A phenylalanine sat on a strand at the heart of this site, with hydrophobic neighbors around it and arginines on the helices to either side. It belonged to our target, an RNA-binding protein from Betaproteobacteria, or possibly one domain of it.

Here is the target sequence: MKLILSGLSPETDLERLSERMGHFGPVLGIEPIYEGDPERPWFIVDMDLPAGPATEVARRIDGIYFNDRFVHASVMLPMGNAS

And here is the 88-residue starting minibinder: NPPLLSGAGFLDAFFAYLQTLFAIVDELYEELAASLGGGVAELDDAEIDREVEAAVERYREEISDEMLENVKRQLRDLLRRRRAALAQ

This is the structural model for those sequences.
């Protein structure tokens, strides 16, 4: 499952982020997205987790206010409809 | 000028904060879930708020106000989700 993280520092070290996210489960890769506001990047973290656990990781992080900013996390919805 | 936190410094600080926050939330949620049992299905939001306020009392002077608010918000969300799940 892929998670979307935002609110982290623009100087975020991808290897360090991968190591830290590895606490929640295996990390397959990270893609930084600087489009829009490069001072407020977001990161696609590809985790080797099923949808349930990945959603719980995102839920626990999402909306935390830390160091004068909100950190947001969500799972990328699959292409297909859930009903 | 004092040095700014690097990306690694920010990440380390944030994840240490998460570790403490999650430990407290998990501990208090387990206690609340055990004490309320199925009765959580009967609580309104104001009653959930009161249960959360009582549960966090022992941490009020142990952690920052910022972290305390994050703990309360996450406990309220967890209890509301448990209430909804029991109503199914």
């Amino acid at each position: 499952m892929k998670l979307i993280l935002s609110g982290l520092s623009p100087e975020t070290d991808l290897e360090r982020l991968s190591e830290r996210m590895g606490h929640f489960g295996p990390v397959l890769g990270i893609e930084p997205i600087y489009e829009g506001d490069p001072e407020r990047p977001w990161f696609i973290v590809d985790m080797d987790l099923p949808a349930g656990p990945a959603t719980e990781v995102a839920r626990r992080i999402d909306g935390i206010y830390f160091n004068d900013r909100f950190v947001h996390a969500s799972v990328m919805l699959p292409m297909g409809n859930a009903s | 000028n004092p040095p700014l936190l690097s990306g690694a410094g920010f990440l380390d600080a944030f994840f240490a904060y998460l570790q403490t926050l999650f430990a407290i939330v998990d501990e208090l949620y387990e206690e609340l879930a055990a004490s309320l049992g199925g009765g959580v299905a009967e609580l309104d939001d104001a009653e959930i708020d009161r249960e959360v306020e009582a549960a966090v009392e022992r941490y009020r002077e142990e952690i920052s106000d910022e972290m305390l608010e994050n703990v309360k918000r996450q406990l309220r969300d967890l209890l509301r989700r448990r209430r909804a799940a029991l109503a199914q």

That phenylalanine was target Phe66. The binder's first helix laid Phe10, Ala13, Phe14 and Tyr17 against it, while binder Asp12 and Asp26 paired with target arginines. The binder's fourth helix added mostly polar contacts around target Arg59, Arg60 and Tyr65.

Every verdict on binding came from a prediction, and the structures too were computed rather than measured. In each trial, a script made mutations in the best binder so far, which I'll call the incumbent.

Trial 1, Ala13Leu/Val40Gly, left predicted affinity about the same. Leucine rested on target Phe66 just as alanine had, and binder position 40 had no steady contact either way. The extra bulk seemed to buy nothing, so the starting design remained the incumbent.

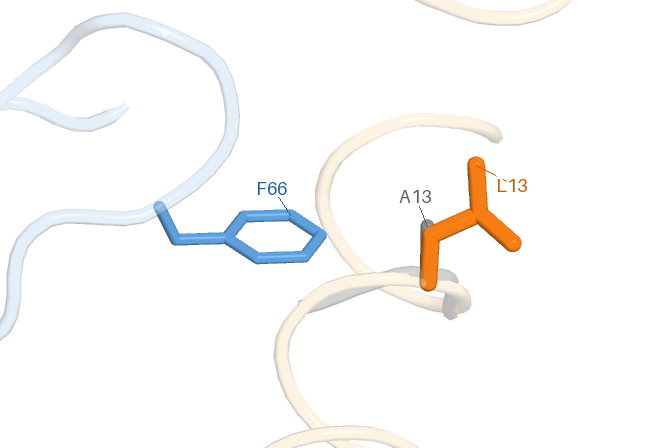
Ala13Leu beside target Phe66, with the old side chain in gray, the new one in orange and the target in blue. Here and below, any dashes link polar atoms that lie close in one sampled model; the text counts only contacts that most of the models share.

With Ala8Met/Leu21Pro, trial 2 was far less likely to bind, by the model. Binder Ala8 had only grazed target Arg16, whereas Leu21 had leaned on target Ile64. The variant could not be placed reliably. Proline lacks the backbone hydrogen a helix needs, making it my suspect, although it was not tested alone.

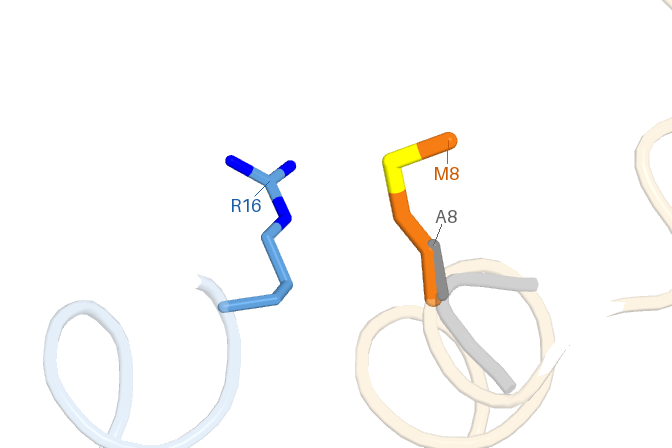
Ala8Met next to target Arg16.

Trial 3 introduced Phe10His/Phe14Val, and predicted affinity decreased sharply. Both binder rings had touched target Leu8 and Phe66, with Phe14 also reaching target Ile61 and Val71. No convincing complex emerged, plausibly because a polar histidine and a short valine could not fill that greasy surface.

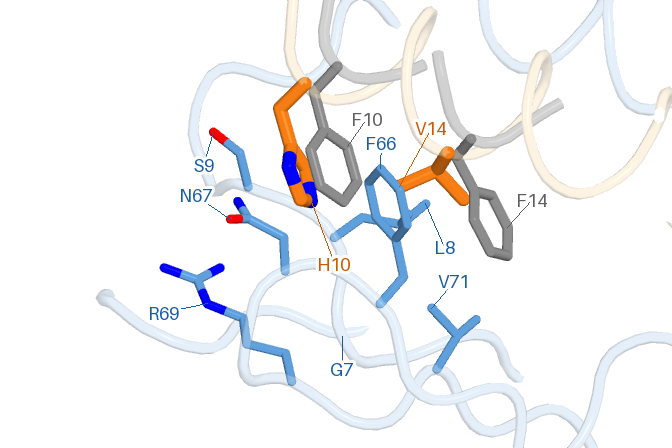
Phe10His/Phe14Val among target Leu8, Ser9, Phe66, Asn67 and Val71.

Thr20Glu/Asp65Pro/Leu68Tyr/Asp77Glu, in trial 4, made no real difference to predicted affinity. Of these binder positions, only 77 steadily met the target, and its longer glutamate lay along target Arg59 while preserving the salt bridge. The incumbent stayed.

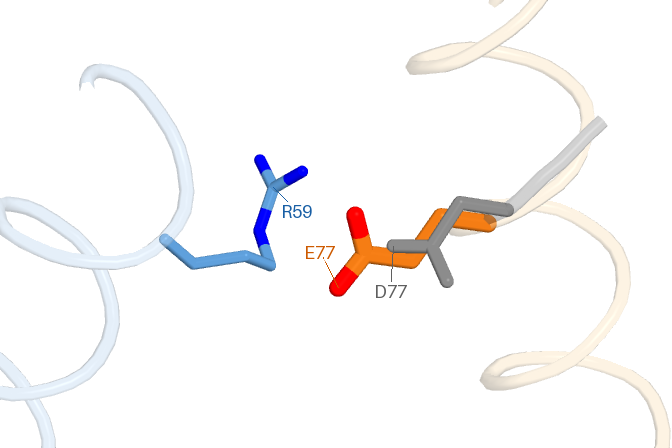
Asp77Glu alongside target Arg59.

Trial 5, Pro2Asn/Gly38Glu/Asp77Glu/Arg81Phe, was about as likely to bind as the incumbent, by the model. Binder Arg81 had paired with target Glu56 while lying against the like-charged Arg59, and phenylalanine did neither. Perhaps losing an attraction and a repulsion evened out. Binder Glu77 again kept its salt bridge, and positions 2 and 38 stayed clear.

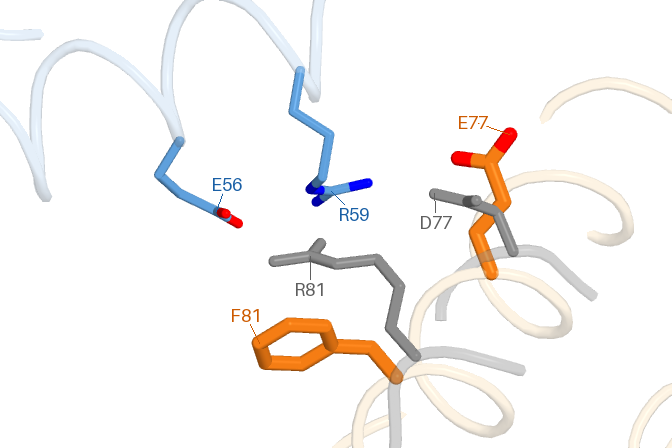
Arg81Phe and Asp77Glu with target Glu56 and Arg59.

In trial 6, Phe15Val/Tyr17Val/Asp26Glu/Leu78Phe was predicted to destabilize the complex severely. Binder Phe15 had nestled among target Leu17, Arg20, Met21 and Phe24, and binder Tyr17 had covered target Ile64 and Phe66. Valines probably left both patches underfilled, but without a trustworthy pose, the mutations near target Arg59 and Arg60 remained suspects too.

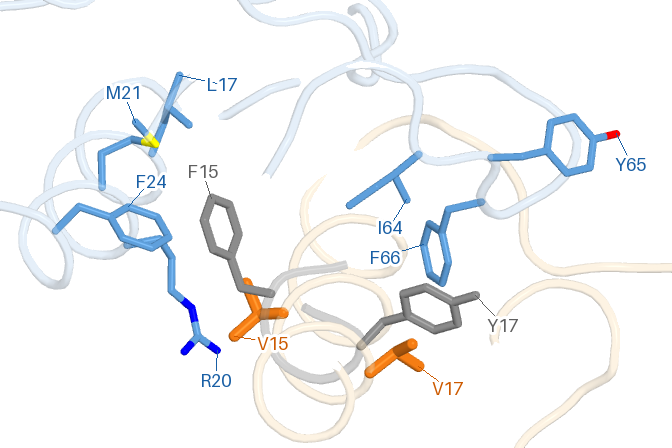
Phe15Val and Tyr17Val, laid onto the earlier design's pose, with target Leu17, Met21, Phe24, Ile64 and Phe66.

Trial 7 tried Ala8Asp/Phe15Asp/Asp26Asn/Asn70Asp, with a large decrease in predicted affinity. The model found no dependable arrangement. Burying a charge where binder Phe15 had been would presumably be costly. The variant also neutralized the partner of target Arg60 and replaced the amide that had hydrogen-bonded to the backbone of target Tyr65.

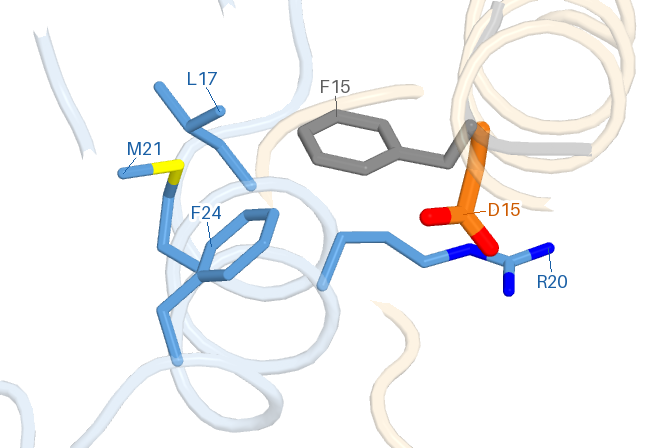
Phe15Asp, overlaid on the earlier design's pose, among target Leu17, Arg20, Met21 and Phe24.

Trial 8 made Ala8Asp/Tyr17Phe, and predicted affinity increased. Binder Asp8 merely brushed target Arg16, as alanine had. Binder Phe17 kept its ring on target Ile64 and Phe66, where shedding the hydroxyl may have suited the nonpolar surroundings. Binder Glu66 also shifted from target Tyr65 to Phe66 and hydrogen-bonded to the backbone of target Asn67. Neither mutation could claim sole credit, and both entered the new incumbent.

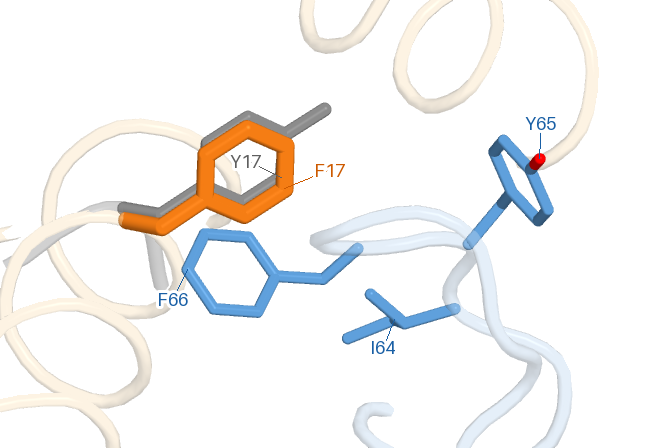
Tyr17Phe against target Ile64, Tyr65 and Phe66.

Asp12Asn/Phe17Trp made the binder of trial 9 much less likely to bind, by the model, and left its placement uncertain. Asparagine removed the charge that had paired with target Arg16 and Arg20, while tryptophan may have been too bulky beside target Ile64 and Phe66.

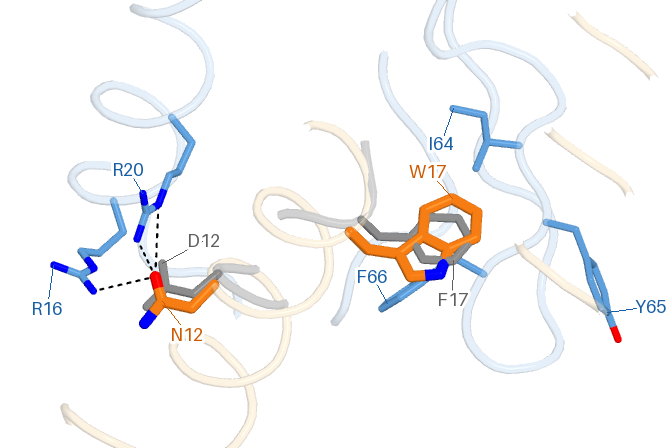
Asp12Asn/Phe17Trp with target Arg16, Arg20, Ile64 and Phe66.

For Phe17Met/Asp26Gln, trial 10, predicted affinity decreased steeply. Methionine still reached target Ile64 and Phe66, but glutamine gave up the salt bridge to target Arg60, and binder Phe14 slid from target Leu8 to Ile61. The missing charge, the missing ring or both could have been responsible.

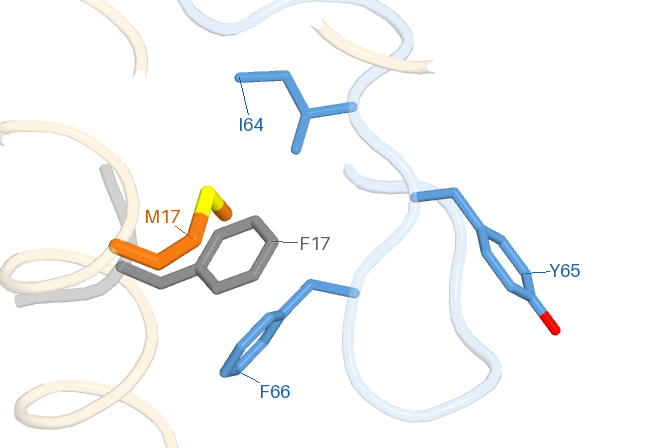
Phe17Met beside target Ile64, Tyr65 and Phe66.

Trial 11, Gln19Asp/Gln74Lys, was predicted to stabilize the complex. Binder Gln74 had hydrogen-bonded to the backbone of target Arg60. Lysine reached the backbones of target Arg59, Arg60 and Asp62, and lay against Ile64. Why would a positive charge suit a spot beside arginines? Backbone carbonyls exposed at the end of a helix can welcome an ammonium group, and that may have happened here. Binder position 19 lost only a faint touch with target His23. Both mutations were carried forward.

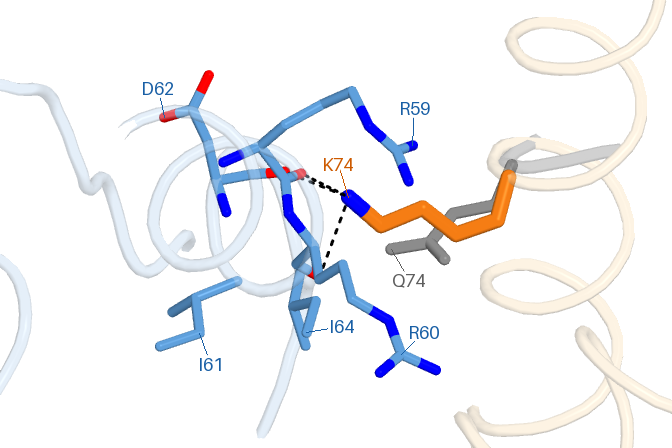
Gln74Lys with target Arg59, Arg60, Asp62 and Ile64.

Trial 12 combined Leu5Tyr/Phe14Ile/Phe15Tyr/Asn70Val, and the model judged binding far less likely. It offered no reliable pose, so the old contacts were the only guide. Isoleucine removed a ring from target Leu8, Phe66 and Val71, tyrosine might have pushed a hydroxyl toward target Leu17 and Met21, and valine's side chain could not hydrogen-bond to target Tyr65.

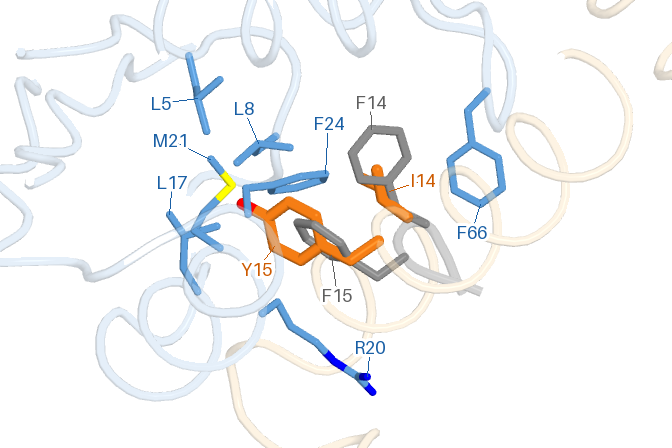
Phe14Ile and Phe15Tyr, placed on the earlier design's pose, with target Leu8, Leu17, Met21 and Phe66.

With Lys74Asp/Leu78Val in trial 13, predicted affinity decreased. Binder Asp74 formed salt bridges with target Arg59 and Arg60, but the lysine's backbone hydrogen bonds disappeared, and binder Leu18 left target Ile64. Binder position 78 remained marginal. Matching the arginines' charge was apparently worth less than gripping their backbone.

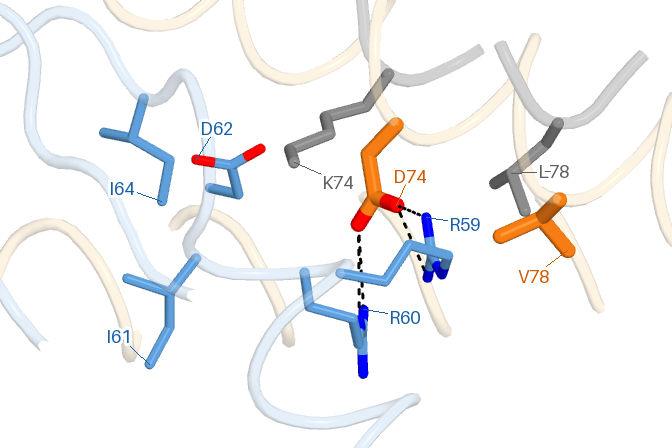
Lys74Asp/Leu78Val near target Arg59, Arg60, Asp62 and Ile64.

Asp12Glu/Phe14Tyr/Leu18Ile/Glu66Ile, trial 14, was predicted to destabilize the complex greatly. Binder Glu12 and Ile18 retained their target partners, Arg16 and Ile64. Binder Tyr14 gained a hydrogen bond to the backbone of target Ile61 but left target Leu8, and binder Ile66 lost the glutamate's hold on target Phe66 and Asn67. The new bond seemingly could not pay for those losses.

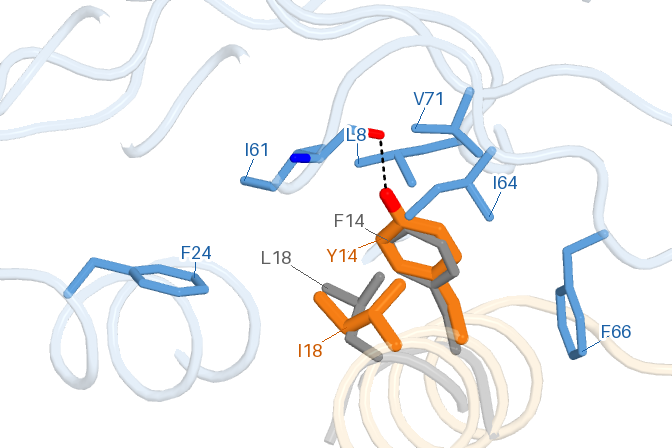
Phe14Tyr and Leu18Ile among target Leu8, Ile61, Ile64, Phe66 and Val71.

Trial 15, Phe10Ile/Phe22Lys, was less likely to bind, by the model. Binder Phe10 had fitted against target Leu8, Phe66 and Arg69, whereas isoleucine hardly reached the surface. Binder Lys22 stayed on target Arg60 but lost target Phe24, and that arginine switched its salt bridge from binder Asp26 to Asp19. Poorer hydrophobic packing was a plausible cause.

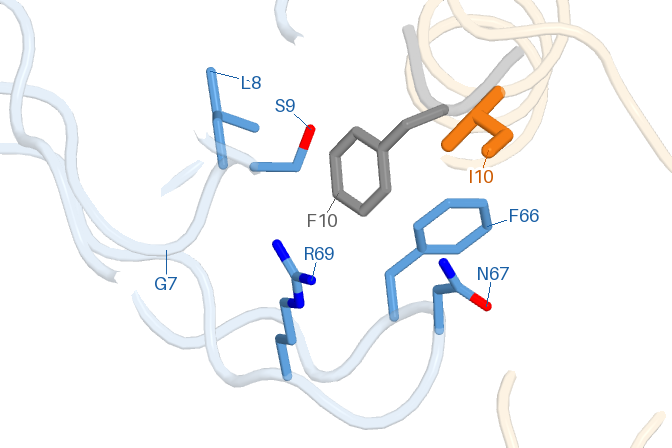
Phe10Ile beside target Leu8, Phe66, Asn67 and Arg69.

Trial 16 brought Ser6Arg/Phe17Tyr/Val40Gly/Lys74Glu, and predicted affinity decreased by a wide margin. Binder Glu74 only skimmed target Arg59, Arg60 and Ile64, as might be expected of a carboxylate unable to donate hydrogen bonds. The restored binder Tyr17 kept its contacts, though its hydroxyl may have added to the cost. Binder Arg6 and Gly40 had no lasting partners.

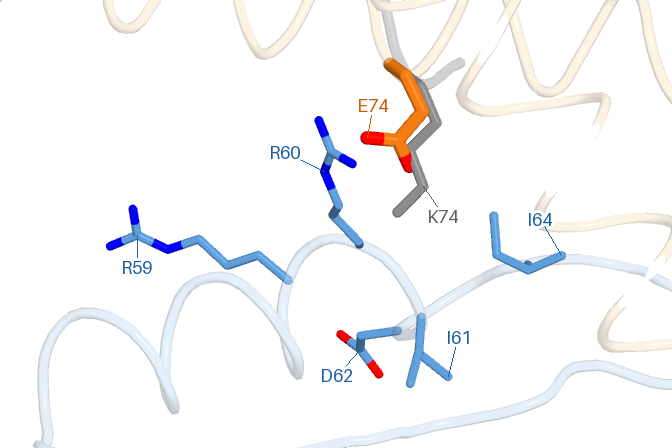
Lys74Glu with target Arg59, Arg60, Asp62 and Ile64.

In trial 17, Pro3Ser/Leu21Trp/Phe22Gln/Arg81Asn was predicted to destabilize the complex. Binder Ser3 gained a backbone hydrogen bond to target Asn67, and Trp21 reached target Arg60. However, binder Gln22 lost target Phe24, Asn81 let go of target Arg59, Asp26 lost its salt bridge, and Lys74 released the backbones of target Arg59 and Arg60. The bulky indole or the missing phenyl ring may have unsettled this corner.

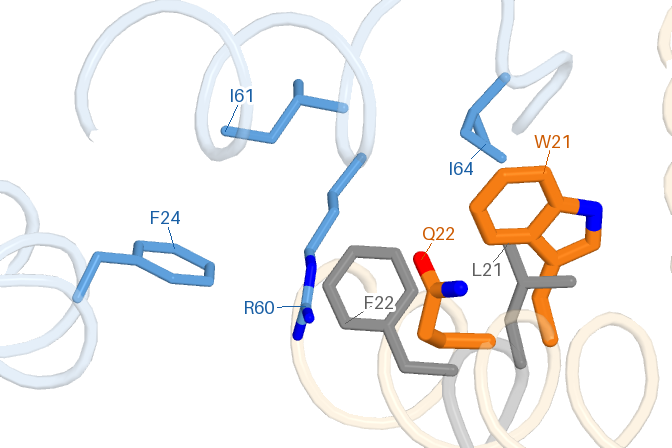
Leu21Trp and Phe22Gln near target Phe24, Arg60, Ile61 and Ile64.

Pro3Asn/Leu4Asn/Asp8Leu/Leu78Ala, in trial 18, increased predicted affinity. Binder Asp8 had sat close to the like-charged target Asp13, whereas leucine settled against both that residue and target Arg16. The other new side chains made no steady contact. Trading repulsion for packing was the likeliest explanation, though no variant isolated it, and all four mutations were kept.

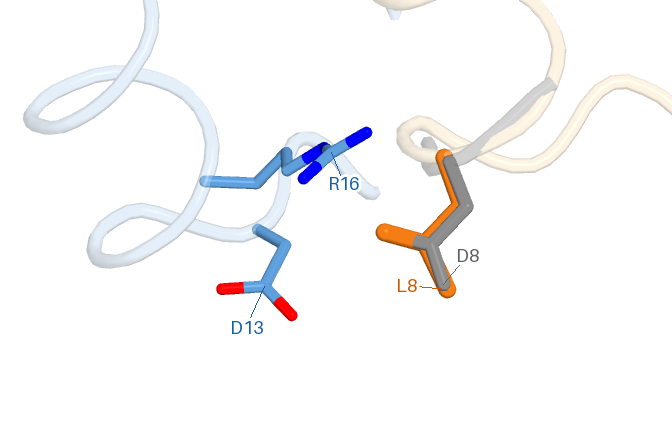
Asp8Leu beside target Asp13 and Arg16.

That incumbent was the best overall. It differed from the start by Pro3Asn/Leu4Asn/Ala8Leu/Tyr17Phe/Gln19Asp/Gln74Lys/Leu78Ala, and its predicted affinity was far higher, with a confidently modelled interface.

Here is its sequence: NPNNLSGLGFLDAFFAFLDTLFAIVDELYEELAASLGGGVAELDDAEIDREVEAAVERYREEISDEMLENVKRKLRDALRRRRAALAQ

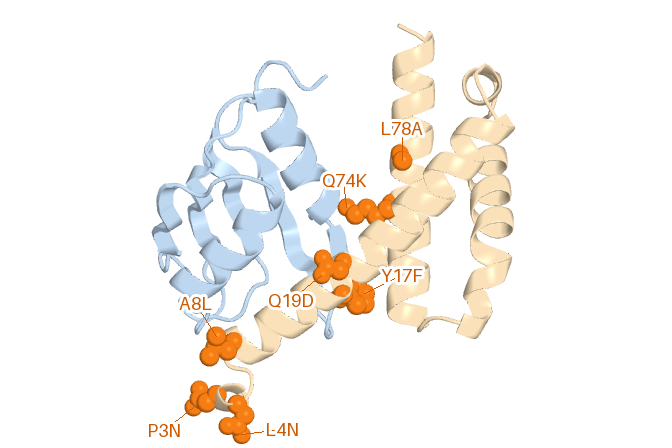
The whole final complex, with the target in pale blue, the binder in pale orange and side chains that differ from the start as orange spheres.

So what did this target want? Bearing in mind that mutations always came in groups, the predictions favored a helix lined with phenylalanines: binder positions 10 and 14 over target Leu8 and Phe66, 15 against target Leu17 and Met21, 17 across target Ile64 and Phe66, and 22 on target Phe24. Binder leucines completed that face, with 8 and 11 near target Arg16, and 18 and 21 on target Ile64.

Around the rim, the predictions favored aspartates at binder positions 12 and 26 for target Arg16, Arg20 and Arg60. They also favored side chains that hydrogen-bonded to the target's backbone, namely binder Glu66, Asn70 and especially Lys74. They disfavored designs that shrank the rings or made them polar, put proline or tryptophan into the contact helix, neutralized those aspartates, or placed an acid at binder position 74, however inviting the nearby arginines looked.